Scientist: How does a binder grip a surface where long, charged arginines surround a few exposed valines and tyrosines? That is the problem posed by our target, a bacterial CdiA-CT RNase A domain-containing protein from Actinomycetes.

The target sequence is: MLAGKTPVLVHNSNCNLAQHEAAGGHAIARLVGKTDAELAARNIRYSSTFTDLAAAERATGGNLAANQGQVSQWLSGNGRRLVINGPMSAADGRVYERATQSILSPSGVTTVLQRNPSMPNGYHIVTSYPSP

The starting minibinder, of 72 residues, is: QHNFEFESEEGRKQFEKLVKMFRELFEKYGKDFDEFEKEMYEEAKKIKDYMSDEELIEYYRDYYRDVEEEFR

Modelled complex:
């Protein structure tokens, strides 16, 4: 440990999905690294996946950053959950559309937050997924 | 006015049962349920197309437990 001033290397990946999943989230277990067959097998209108954990954290972190004002306003109030939408890289995810049996590139990411005073930021991520 | 579509009738019935459970919880603790009900349906409308009925029901069962703990 350095005795003097130690620069903190802040990796501002504001999205440690493992920490949020431990707090009650479901994004990693359900929405990361799924194959086309797994997406189709869910038999839901839009079944989506991030390509890997890094892609999920990039997209979700970007969504939080893009909606920073809305999240801050929500945190200053008393709402329990918040749904936010923002852009993401099309390379970071895929969306299976049941009606057309087609893989779509995502146009955005949808993230659900829950107020949680035990988390450093005052919330945890309940889920996050690419959206068409 | 709750105009969104479930994948199945059973899913719709289970969600409506959860809404009733939330109403009873709010009434037990003297809380106003009307605004929460509106928020619950608006939230479900935004997320339901990305979840199975079972996943959506699980989502709201988890939510119920969180709200119940908050009220205690």
């Amino acid at each position: 440990m350095l005795a003097g001033k130690t620069p903190v290397l802040v990796h501002n990946s504001n999205c440690n999905l493992a920490q949020h999943e431990a707090a009650g989230g479901h994004a990693i277990a359900r929405l990361v690294g799924k194959t086309d067959a797994e997406l189709a097998a869910r038999n839901i209108r839009y079944s989506s996946t991030f390509t890997d954990l890094a892609a999920a954290e990039r997209a979700t972190g970007g969504n939080l950053a893009a909606n920073q004002g809305q999240v801050s306003q929500w945190l200053s109030g008393n709402g329990r959950r918040l749904v936010i939408n923002g852009p993401m890289s099309a390379a970071d995810g895929r969306v299976y559309e049941r009606a057309t049996q087609s893989i779509l590139s995502p146009s955005g990411v949808t993230t659900v937050l829950q107020r949680n005073p035990s988390m450093p930021n005052g919330y945890h991520i309940v889920t996050s997924y690419p959206s068409p | 006015q709750h105009n969104f579509e479930f994948e199945s009738e059973e899913g719709r019935k289970q969600f409506e049962k959860l809404v009733k459970m939330f109403r009873e919880l709010f009434e037990k603790y003297g809380k106003d349920f009307d605004e929460f009900e509106k928020e619950m349906y608006e939230e479900a409308k935004k997320i339901k197309d990305y979840m199975s009925d079972e996943e959506l029901i699980e989502y709201y069962r988890d939510y119920y437990r969180d709200v119940e703990e908050e009220f205690r």

Colleague: It has to suit both charged and nonpolar groups. All structures and outcomes here are computed, not measured, and real binding may differ.

Scientist: The first step is D62E/Y63I, in binder helix 3. D62 grazes target H26, and Y63 rests against target R80 and R81. Frankly, is that bad news for binding?

Colleague: Yes, predicted binding suffers. E62 skims H26 and R81, I63 touches only R81, and binder D66 loses its salt bridge to R81. Neither mutation can be blamed alone.

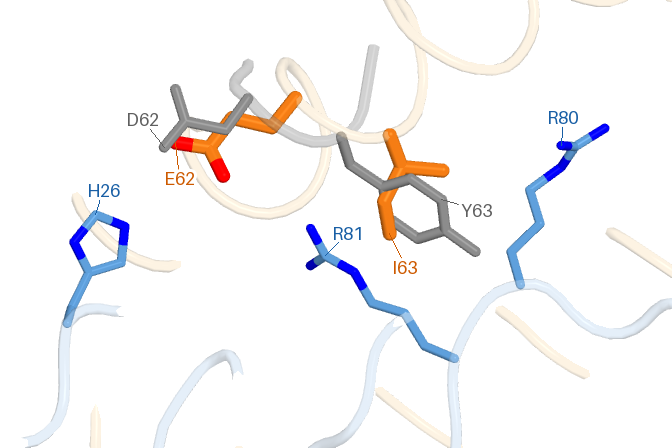
D62E/Y63I near target H26, R80 and R81, with old side chains gray, new ones orange and target residues blue. Dashes in these pictures mark polar contacts in a single prediction; the description keeps to bonds found in a majority of the models.

Scientist: Next is D49E/Y63E. Besides replacing that tyrosine, it alters binder loop residue D49, which lies against target R45, pairs with its charge and shares a backbone hydrogen bond with target Y46. Is it an improvement over the reference, our best design so far?

Colleague: No, it is a predicted setback. E63 forms a salt bridge with target R80 and E49 keeps R45, but the backbone bond goes, as does binder E7's bridge to target R98. The longer E49 may displace the loop.

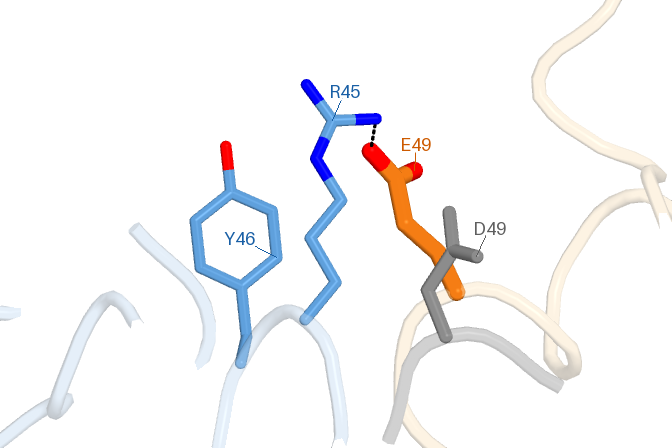
D49E beside target R45 and Y46.

Scientist: E7A/Y59F changes that bridging E7 and helix 3's Y59, which hydrogen-bonds to target R81 and leans on R81, V112 and V126. What is the expected affinity change?

Colleague: A large decrease, with no reliable placement of the binder. A charge and a hydroxyl vanish together, so either might matter.

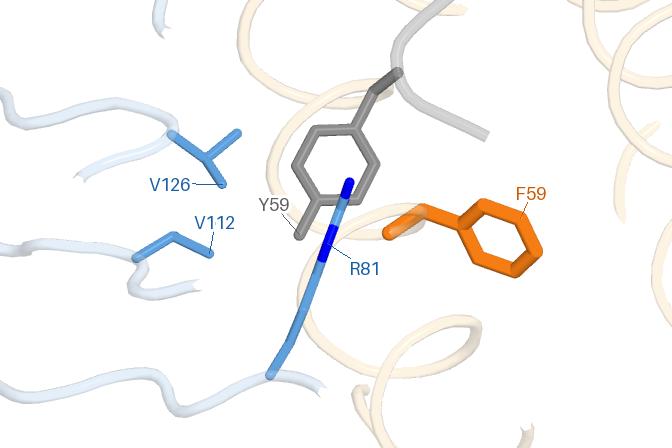
Y59F laid onto the reference pose, with target R81, V112 and V126.

Scientist: E7K/D62Y reverses the charge facing target R98 and puts a ring where D62 brushes target H26. Does binding survive intact?

Colleague: No, it is predicted to weaken sharply. The bound arrangement is uncertain, so repulsion from R98 or crowding by the tyrosine are only guesses.

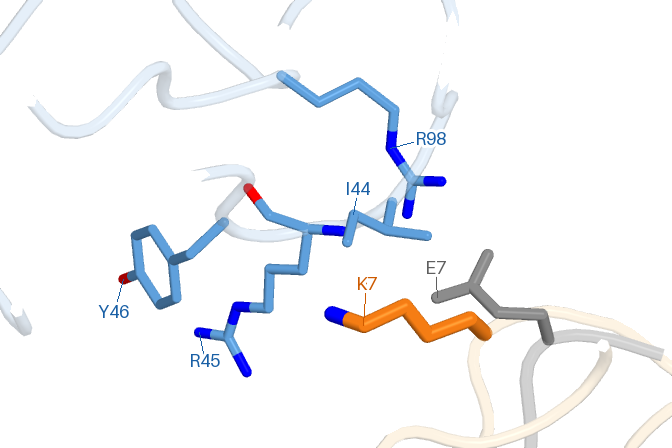
E7K laid onto the reference pose, with target I44, R45, Y46 and R98.

Scientist: D49I alone replaces the aspartate that holds target R45 and Y46. Briefly, its effect on binding?

Colleague: It greatly impairs predicted binding. I49 lies against Y46 without the backbone bond or the R45 contacts, and binder E7 loses target R98. Given the glutamate variant too, I infer that both charge and short length suit this position.

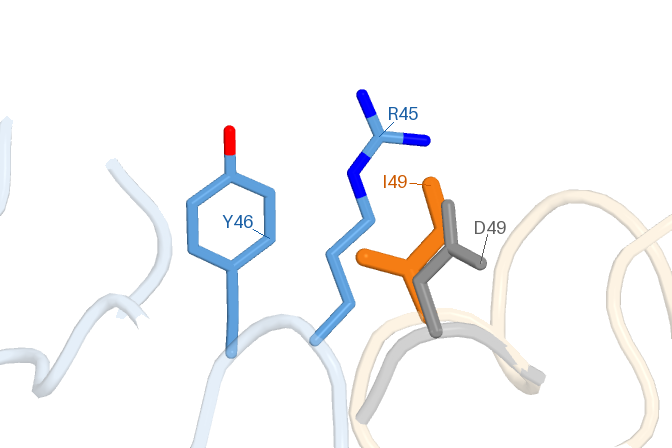
D49I beside target R45 and Y46.

Scientist: How would binding shift with Y63Q, replacing the ring that lies along target R80 and R81?

Colleague: It is expected to stay about the same, so the reference stands. Q63 keeps R81, binder V67 reaches R80, and binder Y59 gains a backbone hydrogen bond with R81, perhaps compensating. Binder D66 again loses its bridge to R81, so that bridge looks dispensable.

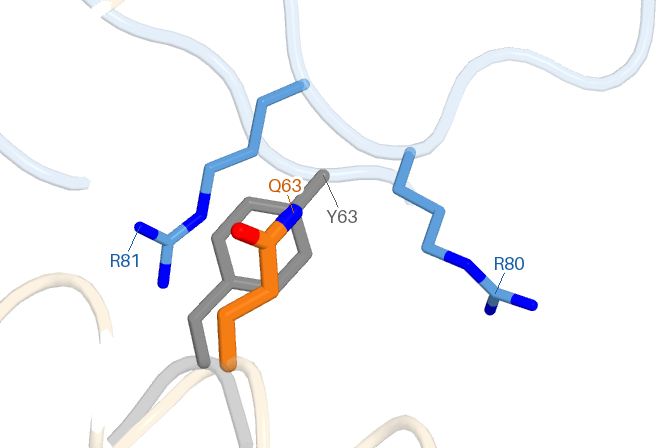
Y63Q beside target R80 and R81.

Scientist: K46H changes a helix 2 lysine that sits against target V83. Is that bad news?

Colleague: No, good news: predicted binding rises greatly, and this becomes the reference. H46 keeps V83 and adds a backbone hydrogen bond with target Y129. Binder F36 and E39 engage the target's G79–R80 loop, although binder E58 loses its bridge to target R30 and Y59 loses some packing. A compact, mostly neutral ring may seat helix 2 better.

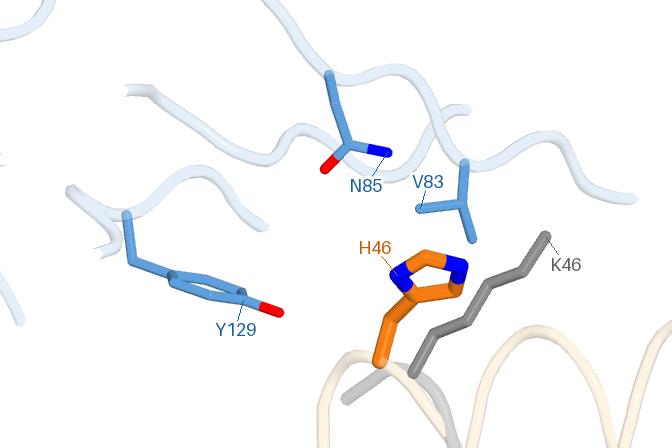
K46H with target V83, N85 and Y129.

Scientist: H46F/Y50K replaces that histidine and binder loop residue Y50, which nestles among target Y46, Y129, S131 and P132 and has a backbone hydrogen bond with R42. Does it improve on the reference?

Colleague: No, it is predicted to be far worse. F46 touches target V83 and N85 but lacks the Y129 bond, while K50 retains only S131. Losing either the polar ring at 46 or the broad aromatic face at 50 could be responsible.

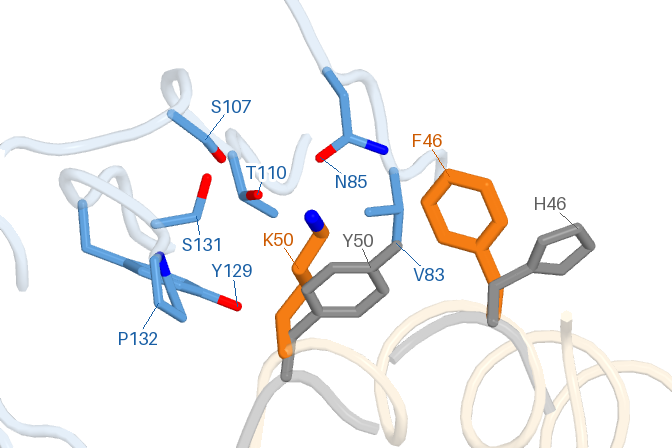
H46F/Y50K, with the old binder laid onto the new pose, near target V83, N85, Y129, S131 and P132.

Scientist: Now I47V/D66S. In the reference, helix 2's I47 contacts target Y129, and helix 3's D66 only grazes target Q114. What affinity change is expected?

Colleague: An increase, and both mutations are carried forward. S66 hydrogen-bonds to Q114, while V47 just brushes target V112 and Y129. The hydroxyl may suit the glutamine's amide, or the smaller valine may ease the fit.

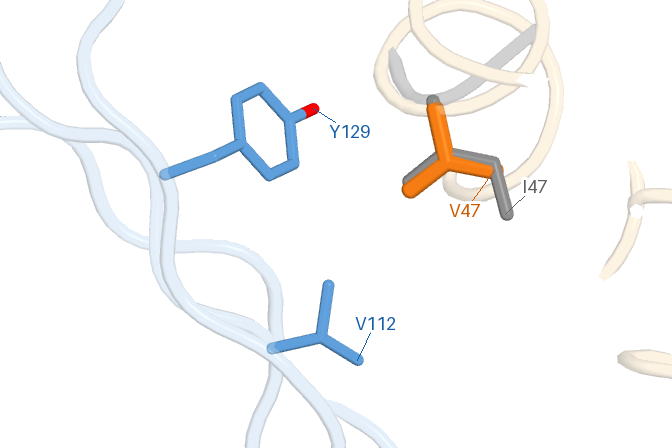
I47V near target V112 and Y129.

Scientist: Then F26L/E43R. Helix 1's F26 leans on target R80. Helix 2's E43 lies against target R81, V83 and V112 and forms a salt bridge with R81. Does binding survive intact?

Colleague: No, modelled binding weakens severely, and no dependable complex emerges. An arginine facing R81 plausibly repels it, though losing the F26 ring could contribute.

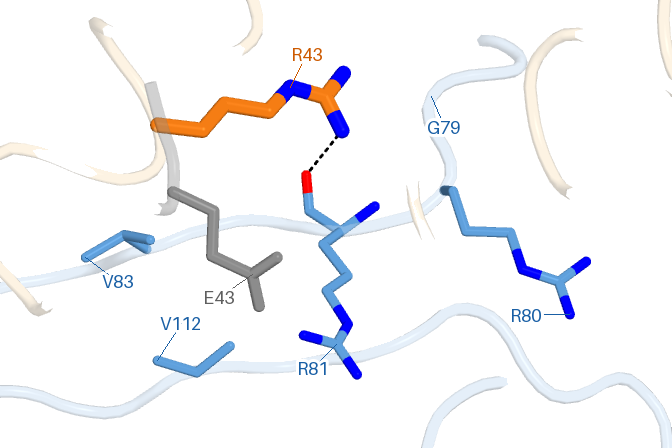
E43R with target G79, R80, R81, V83 and V112.

Scientist: H46K/V47I restores two starting residues, where H46 holds target V83 and Y129, and V47 skims V112 and Y129. In brief, what happens to binding?

Colleague: It is impaired in the prediction. K46 hardly reaches Y129, losing both the hydrogen bond and V83, whereas I47 makes the same light contacts as valine. That points to the histidine, consistent with its earlier effect alone.

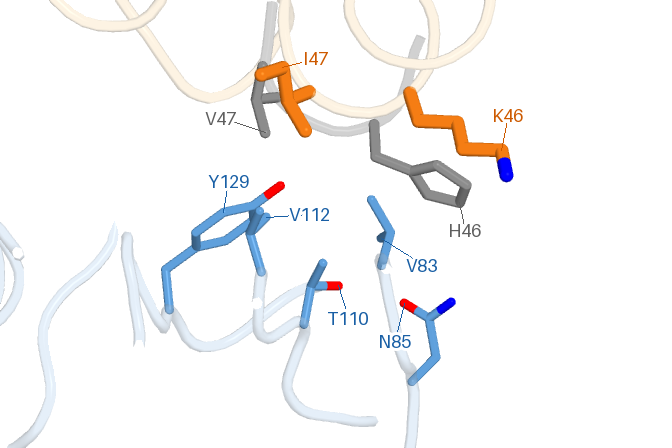
H46K/V47I with target V83, N85, T110, V112 and Y129.

Scientist: E43K/Y59L replaces the acid paired with target R81 and the tyrosine now resting on target V126. How would binding shift?

Colleague: It is expected to weaken greatly, with no trustworthy bound position. A positive charge at 43 is again suspect, but again it comes with a second mutation.

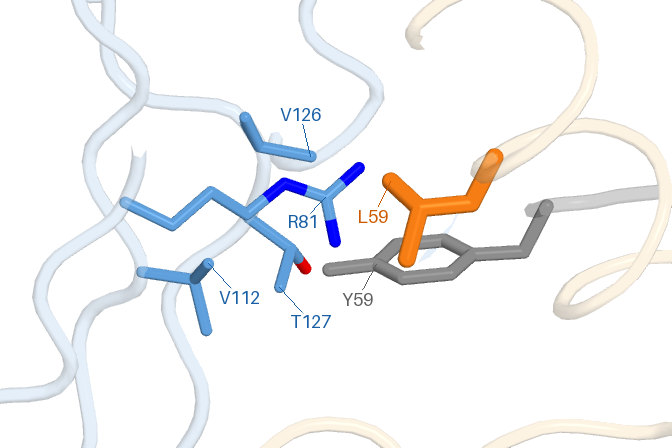
Y59L with target R81, V112, V126 and T127.

Scientist: D32S/A44F alters a binder loop and helix 2, at residues with no stable contact to the target. Is it bad news for binding?

Colleague: No, predicted binding rises, and both join the reference. Neither new residue steadily touches the target, so the contacts don't explain the gain.

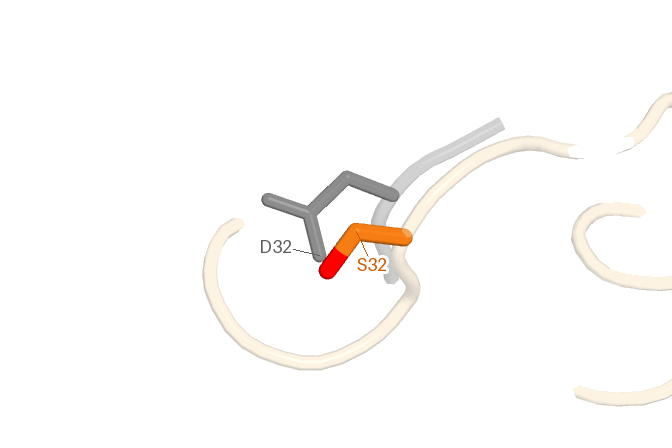
D32S, with no target residue close enough to draw.

Scientist: F26Y adds a hydroxyl to the ring lying against target R80. Is that an improvement?

Colleague: No, it is predicted to be on par, and F26 stays. Y26 hydrogen-bonds to R80, and binder Y63 and V67 meet that arginine as F71 leaves it. These exchanges may cancel.

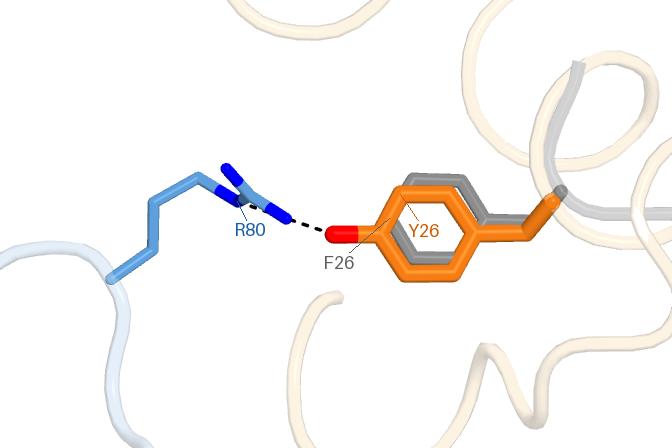
F26Y beside target R80.

Scientist: Y50H shrinks the residue that spans target Y46, Y129, S131 and P132 and bonds with R42. What is the expected affinity change?

Colleague: None to speak of, so Y50 stays. H50 keeps only the two target tyrosines. Since the earlier lysine loses both, a ring against that pair may be what counts.

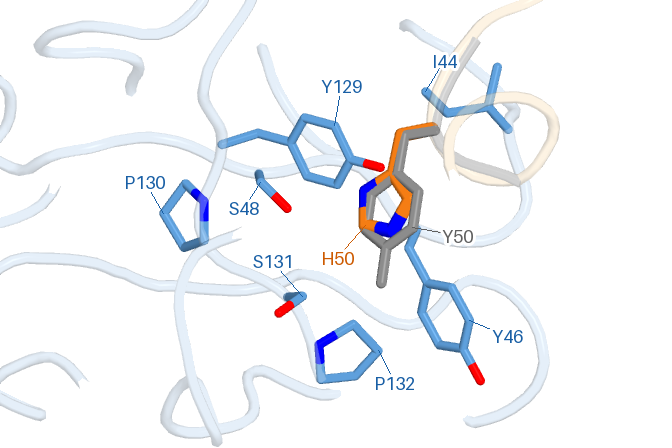
Y50H with target Y46, Y129, S131 and P132 among its neighbors.

Scientist: Consider E39K/V47I. Helix 2's E39 lies along target G79, R80 and R81, hydrogen-bonding to the backbone of both arginines, while V47 grazes target V112 and Y129. Does binding come through intact?

Colleague: No, computed binding weakens. K39 has no lasting contact, I47 barely reaches Y129, binder F26 and F36 leave R80, and E43 loses its bridge to R81. Lysine cannot accept hydrogen bonds as glutamate does, a likely cause, though V47I isn't excluded.

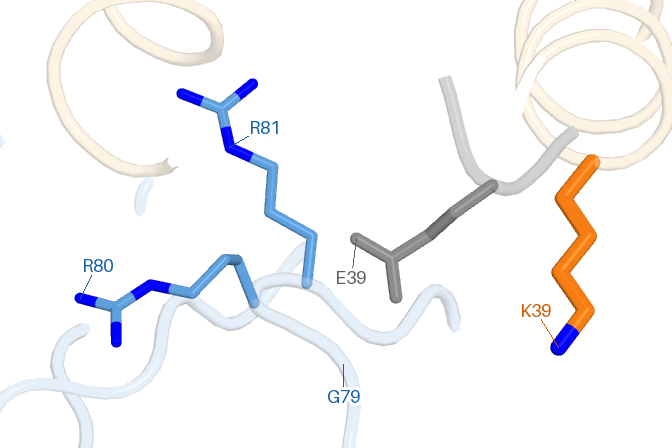
E39K with target G79, R80 and R81.

Scientist: S66L/F71H, in helix 3, replaces the serine bonded to target Q114 and a ring resting on target R80. Briefly, the effect on binding?

Colleague: A large predicted loss. L66 touches R80 and Q114 without the hydrogen bond, and H71 makes no steady contact. Binder F26 and E39 also lose contacts with the R80 loop. Binder Y59 gains contacts with target R81, but these apparently cannot offset the looser hold on that loop.

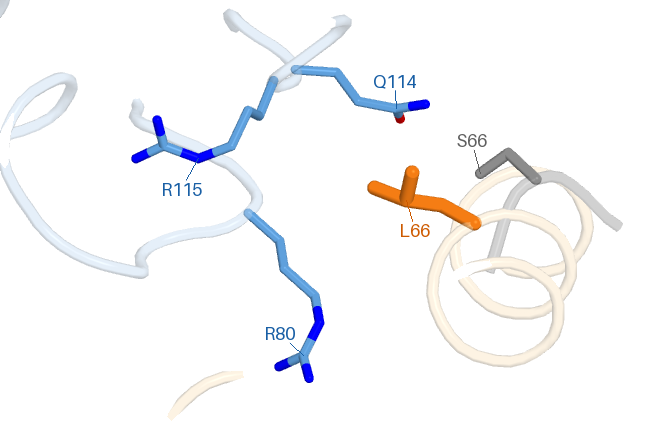
S66L with target R80, Q114 and R115.

Scientist: Which design comes out best overall?

Colleague: The one carrying D32S/A44F/K46H/I47V/D66S. It is predicted to bind far better than the start, with a confidently modelled interface.

Its sequence is: QHNFEFESEEGRKQFEKLVKMFRELFEKYGKSFDEFEKEMYEEFKHVKDYMSDEELIEYYRDYYRSVEEEFR

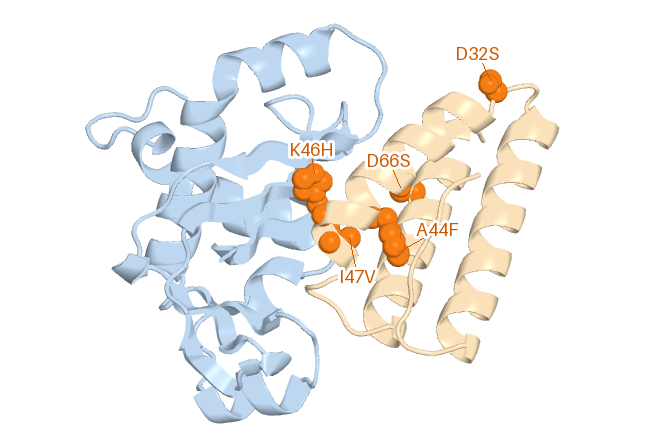
The whole final complex, target pale blue and binder pale orange, with side chains that differ from the start as orange spheres.

Scientist: So what does this target want from a binder?

Colleague: The predictions favor well-placed acids facing its arginines: binder E43 at R81, D49 at R45, E7 at R98, E55 at R30 and R42, and E70 at R80, with E39 bonding to the backbone of R80 and R81. Most of these are never changed alone, so the clearest case is D49.

They also favor rings. Binder F26, F36 and F71 surround target R80, Y59 covers target V126, and tyrosine or histidine at 50 meets target Y46 and Y129. Histidine at binder 46, touching target V83 and bonding with Y129, is the best-supported gain. A small polar residue at 66 appears to suit target Q114, while 63 tolerates glutamine and 26 tyrosine.

They disfavor isoleucine at 49 and lysine at 46. Variants with a positive charge at 7, 39, 43 or 50 also fare worse, as does S66L/F71H, though those warnings all come from paired mutations.